# Mutating a minibinder against a Puccinia triticina DUF4939 protein

The target was a DUF4939 domain-containing protein from Puccinia triticina.

Target sequence: MVAPAVVPIVPGQPQNAPQVPDDAMAKGPKIVLPDKYDGTRGPKAEVYVTQIGLYVLSNPQMFPDDRSNIIFSISYLTGQASKWAQPFTTKLFAGQPVLYLKFATAFQMMYYDTKRKSRAEKAL

Starting binder: NKEIKKIKRRIALVMLIFYLMADAGSFSDDEKELLIELLEKEIKEFKKSPDSKKGQKFLKIAQEFFEAFEDNLENGGSDDKLEKIFKKFIEIFQ

Predicted complex (target, then binder):
């Protein structure tokens, strides 16, 4: 029996030396940092919430409380969305209690396509 | 119990994220499956140390959500059912 030793047959693979960027292209578990969100209503707002949620859930050591989750979320807001978030920023600096549930639902009401969601709530 | 509190918070986060995204259609099937796996994992961890009547009530709601979430993914189940369960969760989590 001849063991078919899988020799690394990569004679034309000169991928040595280049220090490839260690961004989202890494091969292990793919935890992509969120894209910045500027306040454009609709699908981009939903993508933003998804990206925040997946990152926070994948890095529980970095997000021990709602405060840290909200700070992270706000740091990815720009433009009009950053201004919209200012009341939450004020509460954070004042040391007042903040809940991620309240932040996330307020964001949804402001930036999601609310007509579909509002109709479902009224049907209750 | 700091560890139990962290587990409950993570379960709550998964439920909240799914609630915010499920009716918008913004999740891929792979992302939904990841959330289901995370929720199942955290529920199993919480079962190891349920410590109170509120803990048992929270566990029941999380299990109901998990089952409805799986049904939604596999059969296109009703978003209304998930919203009702999530409202129960809000009532106990305040």
């Amino acid at each position: 029996m001849v063991a078919p030793a899988v020799v690394p047959i990569v004679p034309g693979q000169p991928q040595n030396a280049p220090q490839v960027p260690d961004d989202a292209m890494a091969k292990g578990p793919k935890i992509v940092l969120p894209d910045k969100y500027d306040g454009t209503r609709g699908p981009k707002a939903e993508v933003y919430v998804t990206q925040i949620g997946l990152y926070v859930l994948s890095n529980p050591q970095m997000f021990p409380d709602d405060r840290s989750n909200i700070i992270f979320s706000i740091s990815y807001l720009t433009g009009q969305a950053s201004k919209w978030a200012q009341p939450f920023t004020t509460k954070l600096f004042a040391g007042q209690p903040v809940l991620y549930l309240k932040f996330a639902t307020a964001f949804q009401m402001m930036y999601y396509d609310t007509k579909r969601k509002s109709r479902a709530e009224k049907a209750l | 119990n700091k560890e139990i509190k962290k587990i409950k918070r993570r379960i709550a986060l998964v439920m909240l994220i799914f609630y915010l995204m499920a009716d918008a259609g913004s999740f891929s099937d792979d992302e939904k499956e990841l959330l289901i796996e995370l929720l199942e994992k955290e529920i199993k961890e919480f079962k190891k140390s349920p410590d109170s009547k509120k803990g048992q009530k929270f566990l029941k709601i999380a299990q109901e959500f998990f089952e409805a979430f799986e049904d939604n993914l596999e059969n296109g189940g009703s978003d209304d059912k998930l919203e009702k369960i999530f409202k129960k969760f809000i009532e106990i989590f305040q």

All structures and binding changes here were computational predictions, not observations.

## L20I and F86P

Binder L20, in helix 1, lay against target V49 and Q108, with a backbone hydrogen bond to Y112. Binder F86, in helix 4, touched target L101. The predicted outcome was a steep decline in binding, with no reliable bound structure. Proline probably disrupted helix 4, though isoleucine may have contributed.

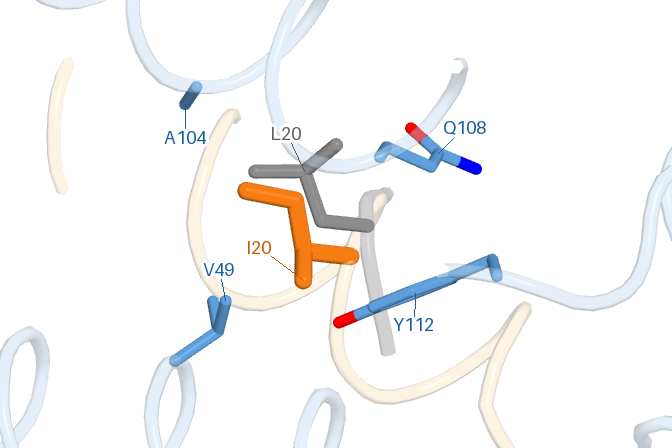
L20I near target V49, Q108 and Y112, with the old side chain gray, the new one orange and target residues blue. These views use one predicted model apiece and draw its polar contacts as dashes; the text follows the consensus of the predictions, so the two can differ.

## K6F and F27R

Neither K6 in helix 1 nor F27 in the following loop had a steady target contact. One would expect this variant to bind far more weakly than the parent. It could not be placed reliably, and the parent's contacts did not explain why.

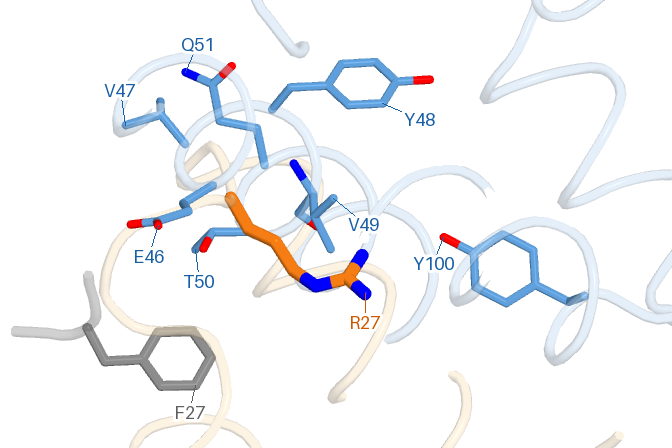
F27R overlaid on the parent's pose, near target V47, T50 and Q51.

## L13K and D23N

In helix 1, L13 sat against target L57 and Y100, while D23 touched target R116 and hydrogen-bonded to it through backbone. Together, the mutations greatly loosened predicted binding and left the pose uncertain. Putting a charged lysine against that hydrophobic patch was a plausible cause.

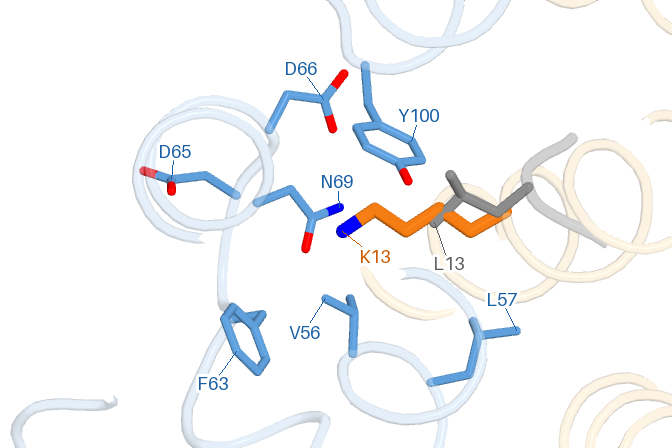
L13K among target V56, L57, D66 and Y100.

## L20N and E83W

L20 contacted target V49, Q108 and Y112, while E83 in helix 4 had no consistent partner. This binder was computed to bind much more weakly than the parent, without a dependable pose. Polar asparagine may have suited the V49 surface poorly, but its effect could not be separated from the tryptophan's.

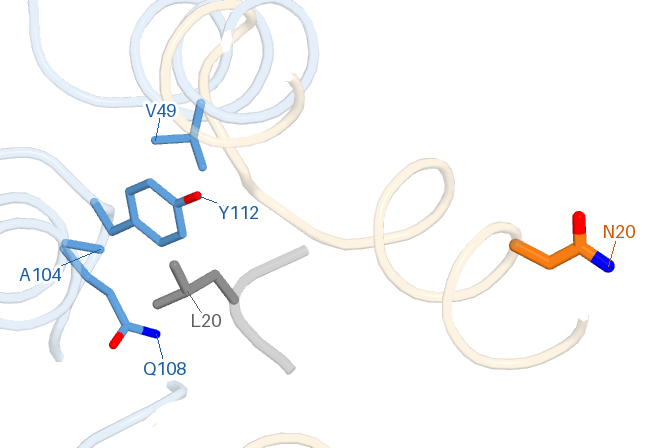
L20N overlaid on the parent's pose, near target V49, Q108 and Y112.

## R10K and A24W

Both positions were in helix 1, where R10 grazed target L57 and P60 and A24 rested on target E46. The modelled result was a large drop in binding and no trustworthy complex. The lysine swap was conservative, so I would suspect tryptophan crowding the space that alanine had fitted.

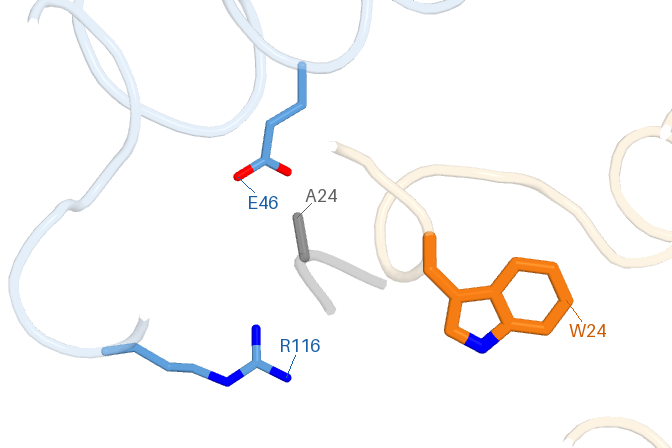
A24W overlaid on the parent's pose, near target E46 and R116.

## D30R and L34Y

In helix 2, D30 had no steady target contact and L34 only brushed target L54. One would expect this variant to bind more tightly than the parent. R30 reached target P29, while Y34 lay against target G28, P29 and L54 and hydrogen-bonded to S58. The longer side chains probably helped by covering an underused loop. Both mutations were carried forward.

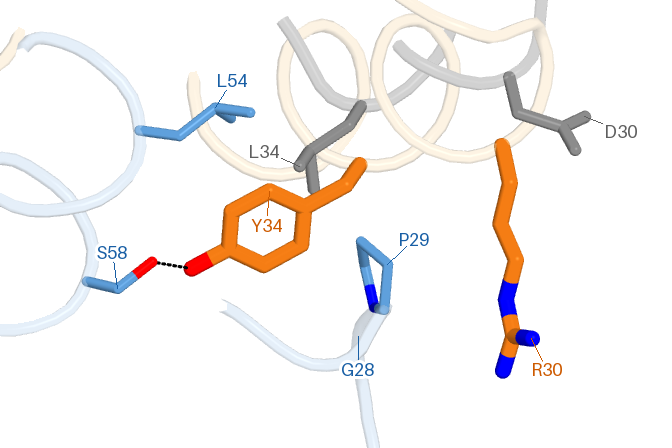
L34Y and D30R beside target G28, P29, L54 and S58.

## R10L and L16F

R10 skimmed target L57 and P60, and L16, also in helix 1, nestled against target Y100 and L101. Introduced into the new parent, these mutations sharply weakened predicted binding, and no convincing pose emerged. Phenylalanine may have been too bulky, although both variants that replaced R10 had now fared badly.

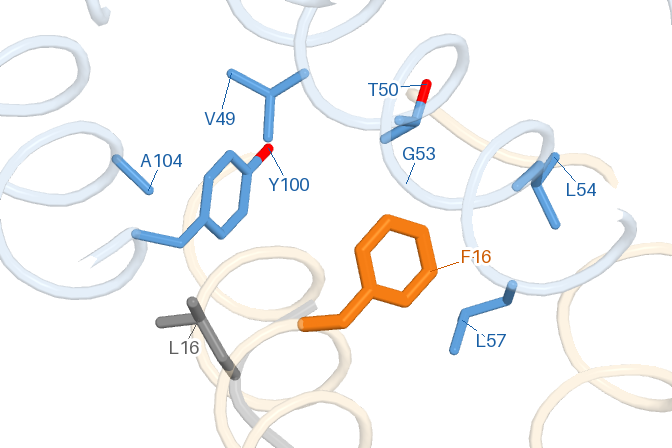
L16F overlaid on the parent's pose, near target G53, L57, Y100 and A104.

## I17T and L20A

In helix 1, I17 faced target G53, and L20 lay against target V49 and Q108. This binder was predicted to bind more strongly than the parent, and it became the next parent.

The pose shifted, with T17 touching target T50 and G53 and A20 touching target E46 and V49. Binder L16 gained target A104, and binder M21 gained target L54 and a backbone hydrogen bond to T50, although Y34 lost its bond to target S58. Smaller side chains likely let the helix settle closer, but neither mutation was tested alone.

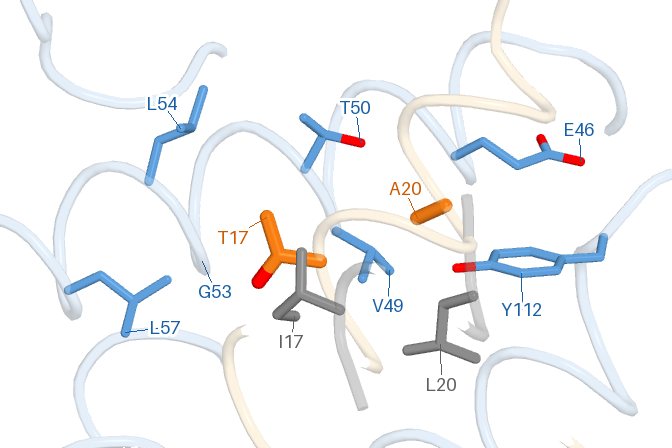
L20A and I17T facing target E46, V49, T50 and G53.

## L35M and I90S

L35 in helix 2 touched target L54, and I90 in helix 4 touched target L101. The computed outcome was a major loss of binding. M35 reached both target L54 and L57, and Y34 regained its bond to target S58, but S90 hardly met target L101. Losing hydrophobic bulk at position 90 probably outweighed those gains.

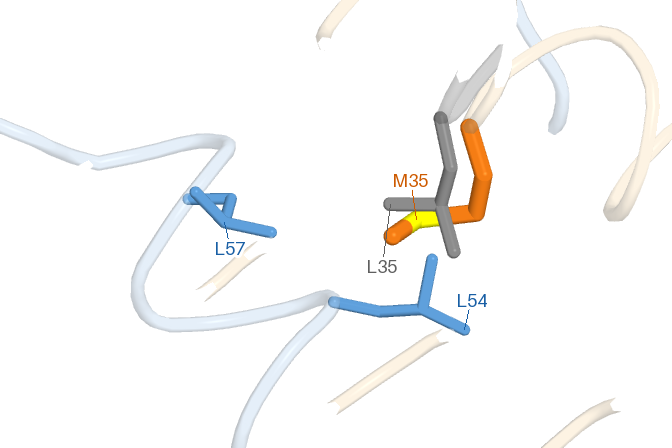
L35M beside target L54 and L57.

## T17R and D23W

T17 sat against target T50 and G53, while D23 lay against target E46, close to its like charge. One would expect much weaker binding from this variant than from the parent. Its placement was unreliable. Arginine likely had too little room opposite target G53, though the tryptophan could also have been responsible.

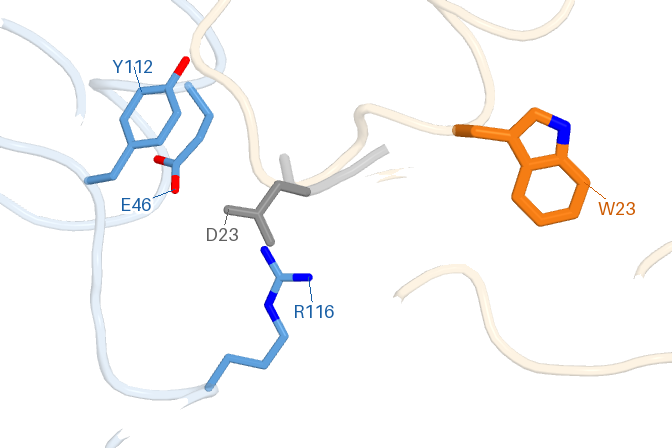
D23W overlaid on the parent's pose, near target E46, Y112 and R116.

## R9E and R30P

R9 in helix 1 hydrogen-bonded to the backbone of target P64, touched D65 and formed a salt bridge with D66. Binder R30 rested on target P29. These mutations loosened predicted binding. E9 put a negative charge beside target D66, and P30 kept only a faint contact with target P29. Charge repulsion and reduced loop coverage probably both mattered.

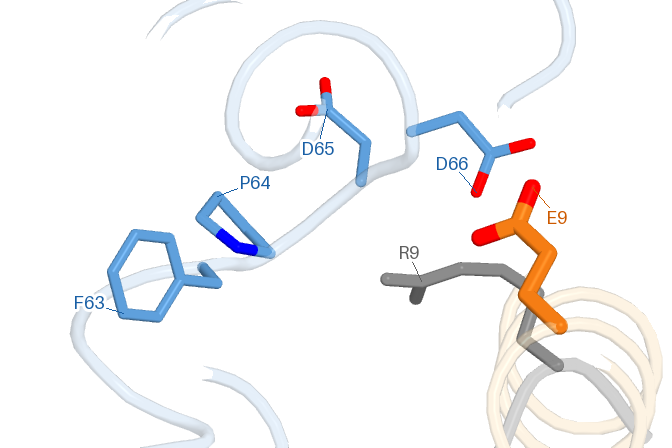
R9E beside target F63, P64, D65 and D66.

## R30K and L35A

In helix 2, R30 contacted target P29 and L35 contacted target L54. This binder was modelled as binding far more weakly than the parent. Both replacements only grazed those partners, although binder T17 picked up target L54. Thinner coverage was the likely cost, and alanine may also have loosened the binder's own core.

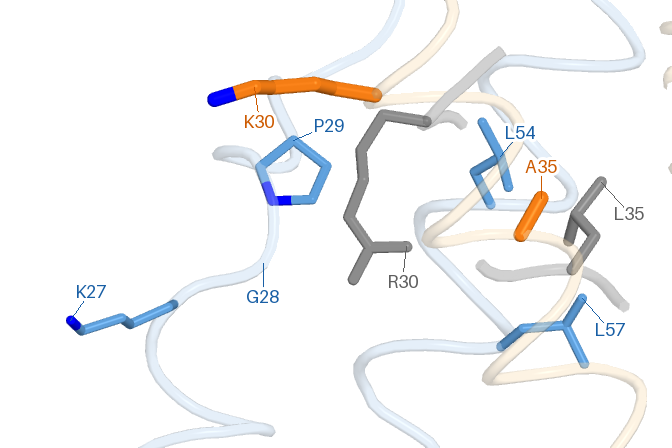
R30K and L35A near target P29, L54 and L57.

## A20R and D23W

A20 fitted against target E46 and V49, and D23 also touched target E46. The prediction was a severe decline in binding. Yet R20 contacted target V49 and Y112 and hydrogen-bonded to Q108, while W23 spread over target E46, Y112, R116 and R119. Binder Y34 recovered its bond to target S58, but binder L16 lost target L101. The added bulk may have pried helix 1 away from a more valuable hydrophobic contact.

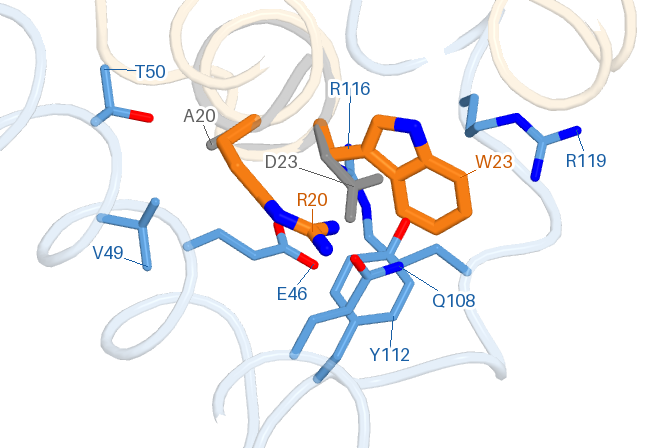
A20R and D23W among target E46, V49, Q108, Y112 and R116.

## A20G and I90G

A20 touched target E46 and V49, and I90 touched target L101. One would expect this variant to bind much less tightly than the parent. G20 only skimmed target E46, T50 and Y112, and G90 left target L101 for glancing contacts with A123 and L124. Binder E83 gained a salt bridge to target R119. The glycines probably removed useful packing and destabilized their helices.

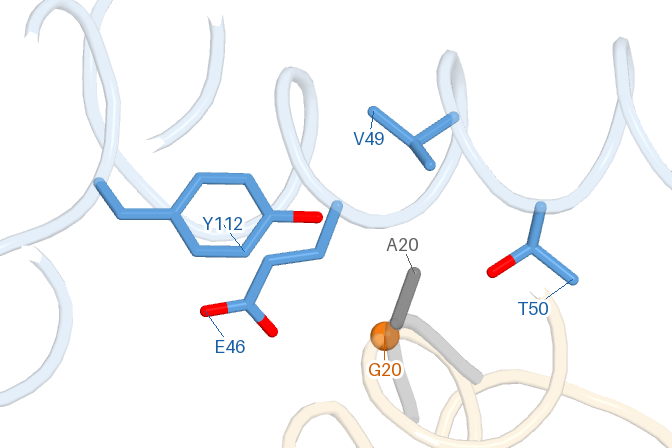
A20G near target E46, V49, T50 and Y112.

## L13Y and E42S

L13 lay against target V56, L57 and Y100, while E42 in helix 2 had no lasting target contact. The pair tightened predicted binding and was carried forward.

Y13 kept leucine's contacts, added target N69 and hydrogen-bonded to target D66, while binder R9 lost its salt bridge to D66. S42 stayed off the interface. Tyrosine was the likelier contributor, since its ring could cover the hydrophobic patch while its hydroxyl reached the polar rim, but it was not tested separately.

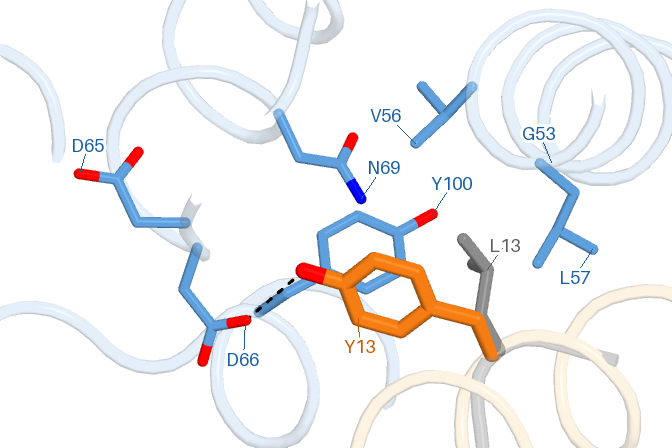
L13Y among target V56, L57, D66, N69 and Y100.

## E31W and F89Q

E31 in helix 2 leaned on target L54, and F89 in helix 4 on target L101. This binder was predicted to bind far more weakly than the parent and had no credible pose. Glutamine may have weakened the hydrophobic cover over target L101, or tryptophan may have crowded target L54.

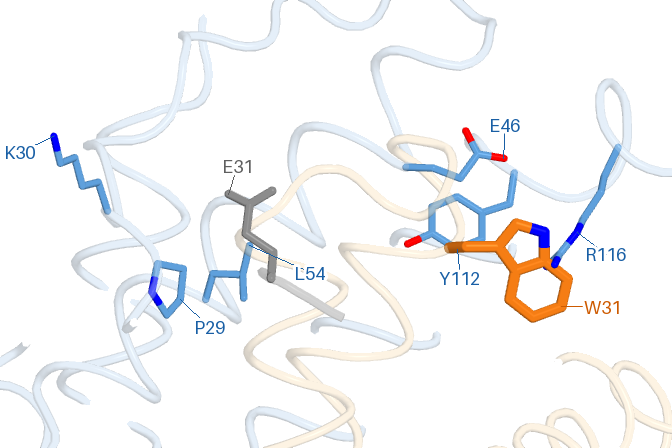
E31W overlaid on the parent's pose, near target P29 and L54.

## D23A and E31T

D23 formed a salt bridge with target R116 but sat near the like-charged target E46. Binder E31 touched target L54. The predicted outcome was essentially no change in binding, and the parent was retained.

A23 touched target E46, T31 kept target L54, and Y34 regained its bond to target S58. Binder A20, M21 and F27 lost contact with target E46, L54 and Q51, respectively. Relief of repulsion may have offset the lost salt bridge.

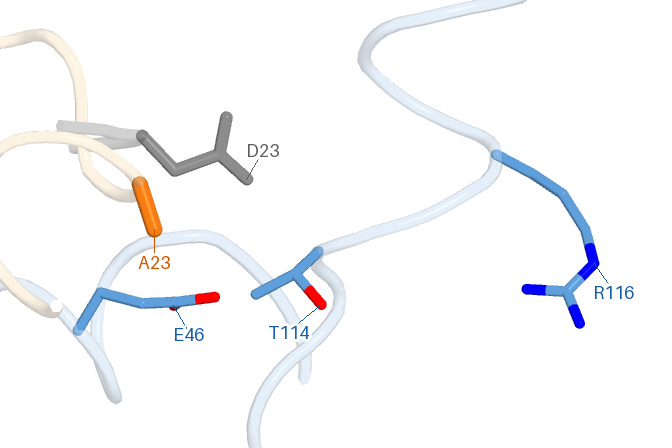
D23A near target E46, T114 and R116.

## The final design

The best design combined L13Y, I17T, L20A, D30R, L34Y and E42S. It was predicted to bind far better than the starting binder, with a confidently modelled interface.

Final binder: NKEIKKIKRRIAYVMLTFYAMADAGSFSDREKEYLIELLEKSIKEFKKSPDSKKGQKFLKIAQEFFEAFEDNLENGGSDDKLEKIFKKFIEIFQ

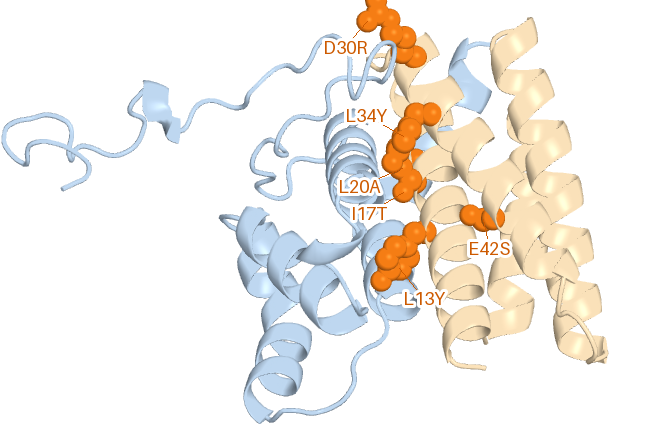
The final complex, with the target pale blue, the binder pale orange and the mutated side chains as orange spheres.

## What the predictions favored

Mutations always came in pairs, so these preferences were inferences. Along binder helix 1, the predictions favored tyrosine at 13, spanning target V56, L57, Y100 and D66, and leucine at 16 against target Y100, L101 and A104. Small residues suited 17, 20 and 24, facing the target helix from E46 to G53. Arginine at 9 suited the acidic region around target D65.

In helix 2, R30 and Y34 covered target P29, while L35 and L38 supplied hydrophobic contact with target L54 and L57. Binder F27 in the preceding loop also reached target L54. In helix 4, hydrophobic F89, I90 and F93 covered target L101. Positions 23 and 31 tolerated alanine and threonine together.

The predictions argued against bulky replacements at 17, 20, 23 and 24, lysine at 13, a negative charge at 9, polar or tiny residues opposite target L101, and proline or glycine within the binder's helices.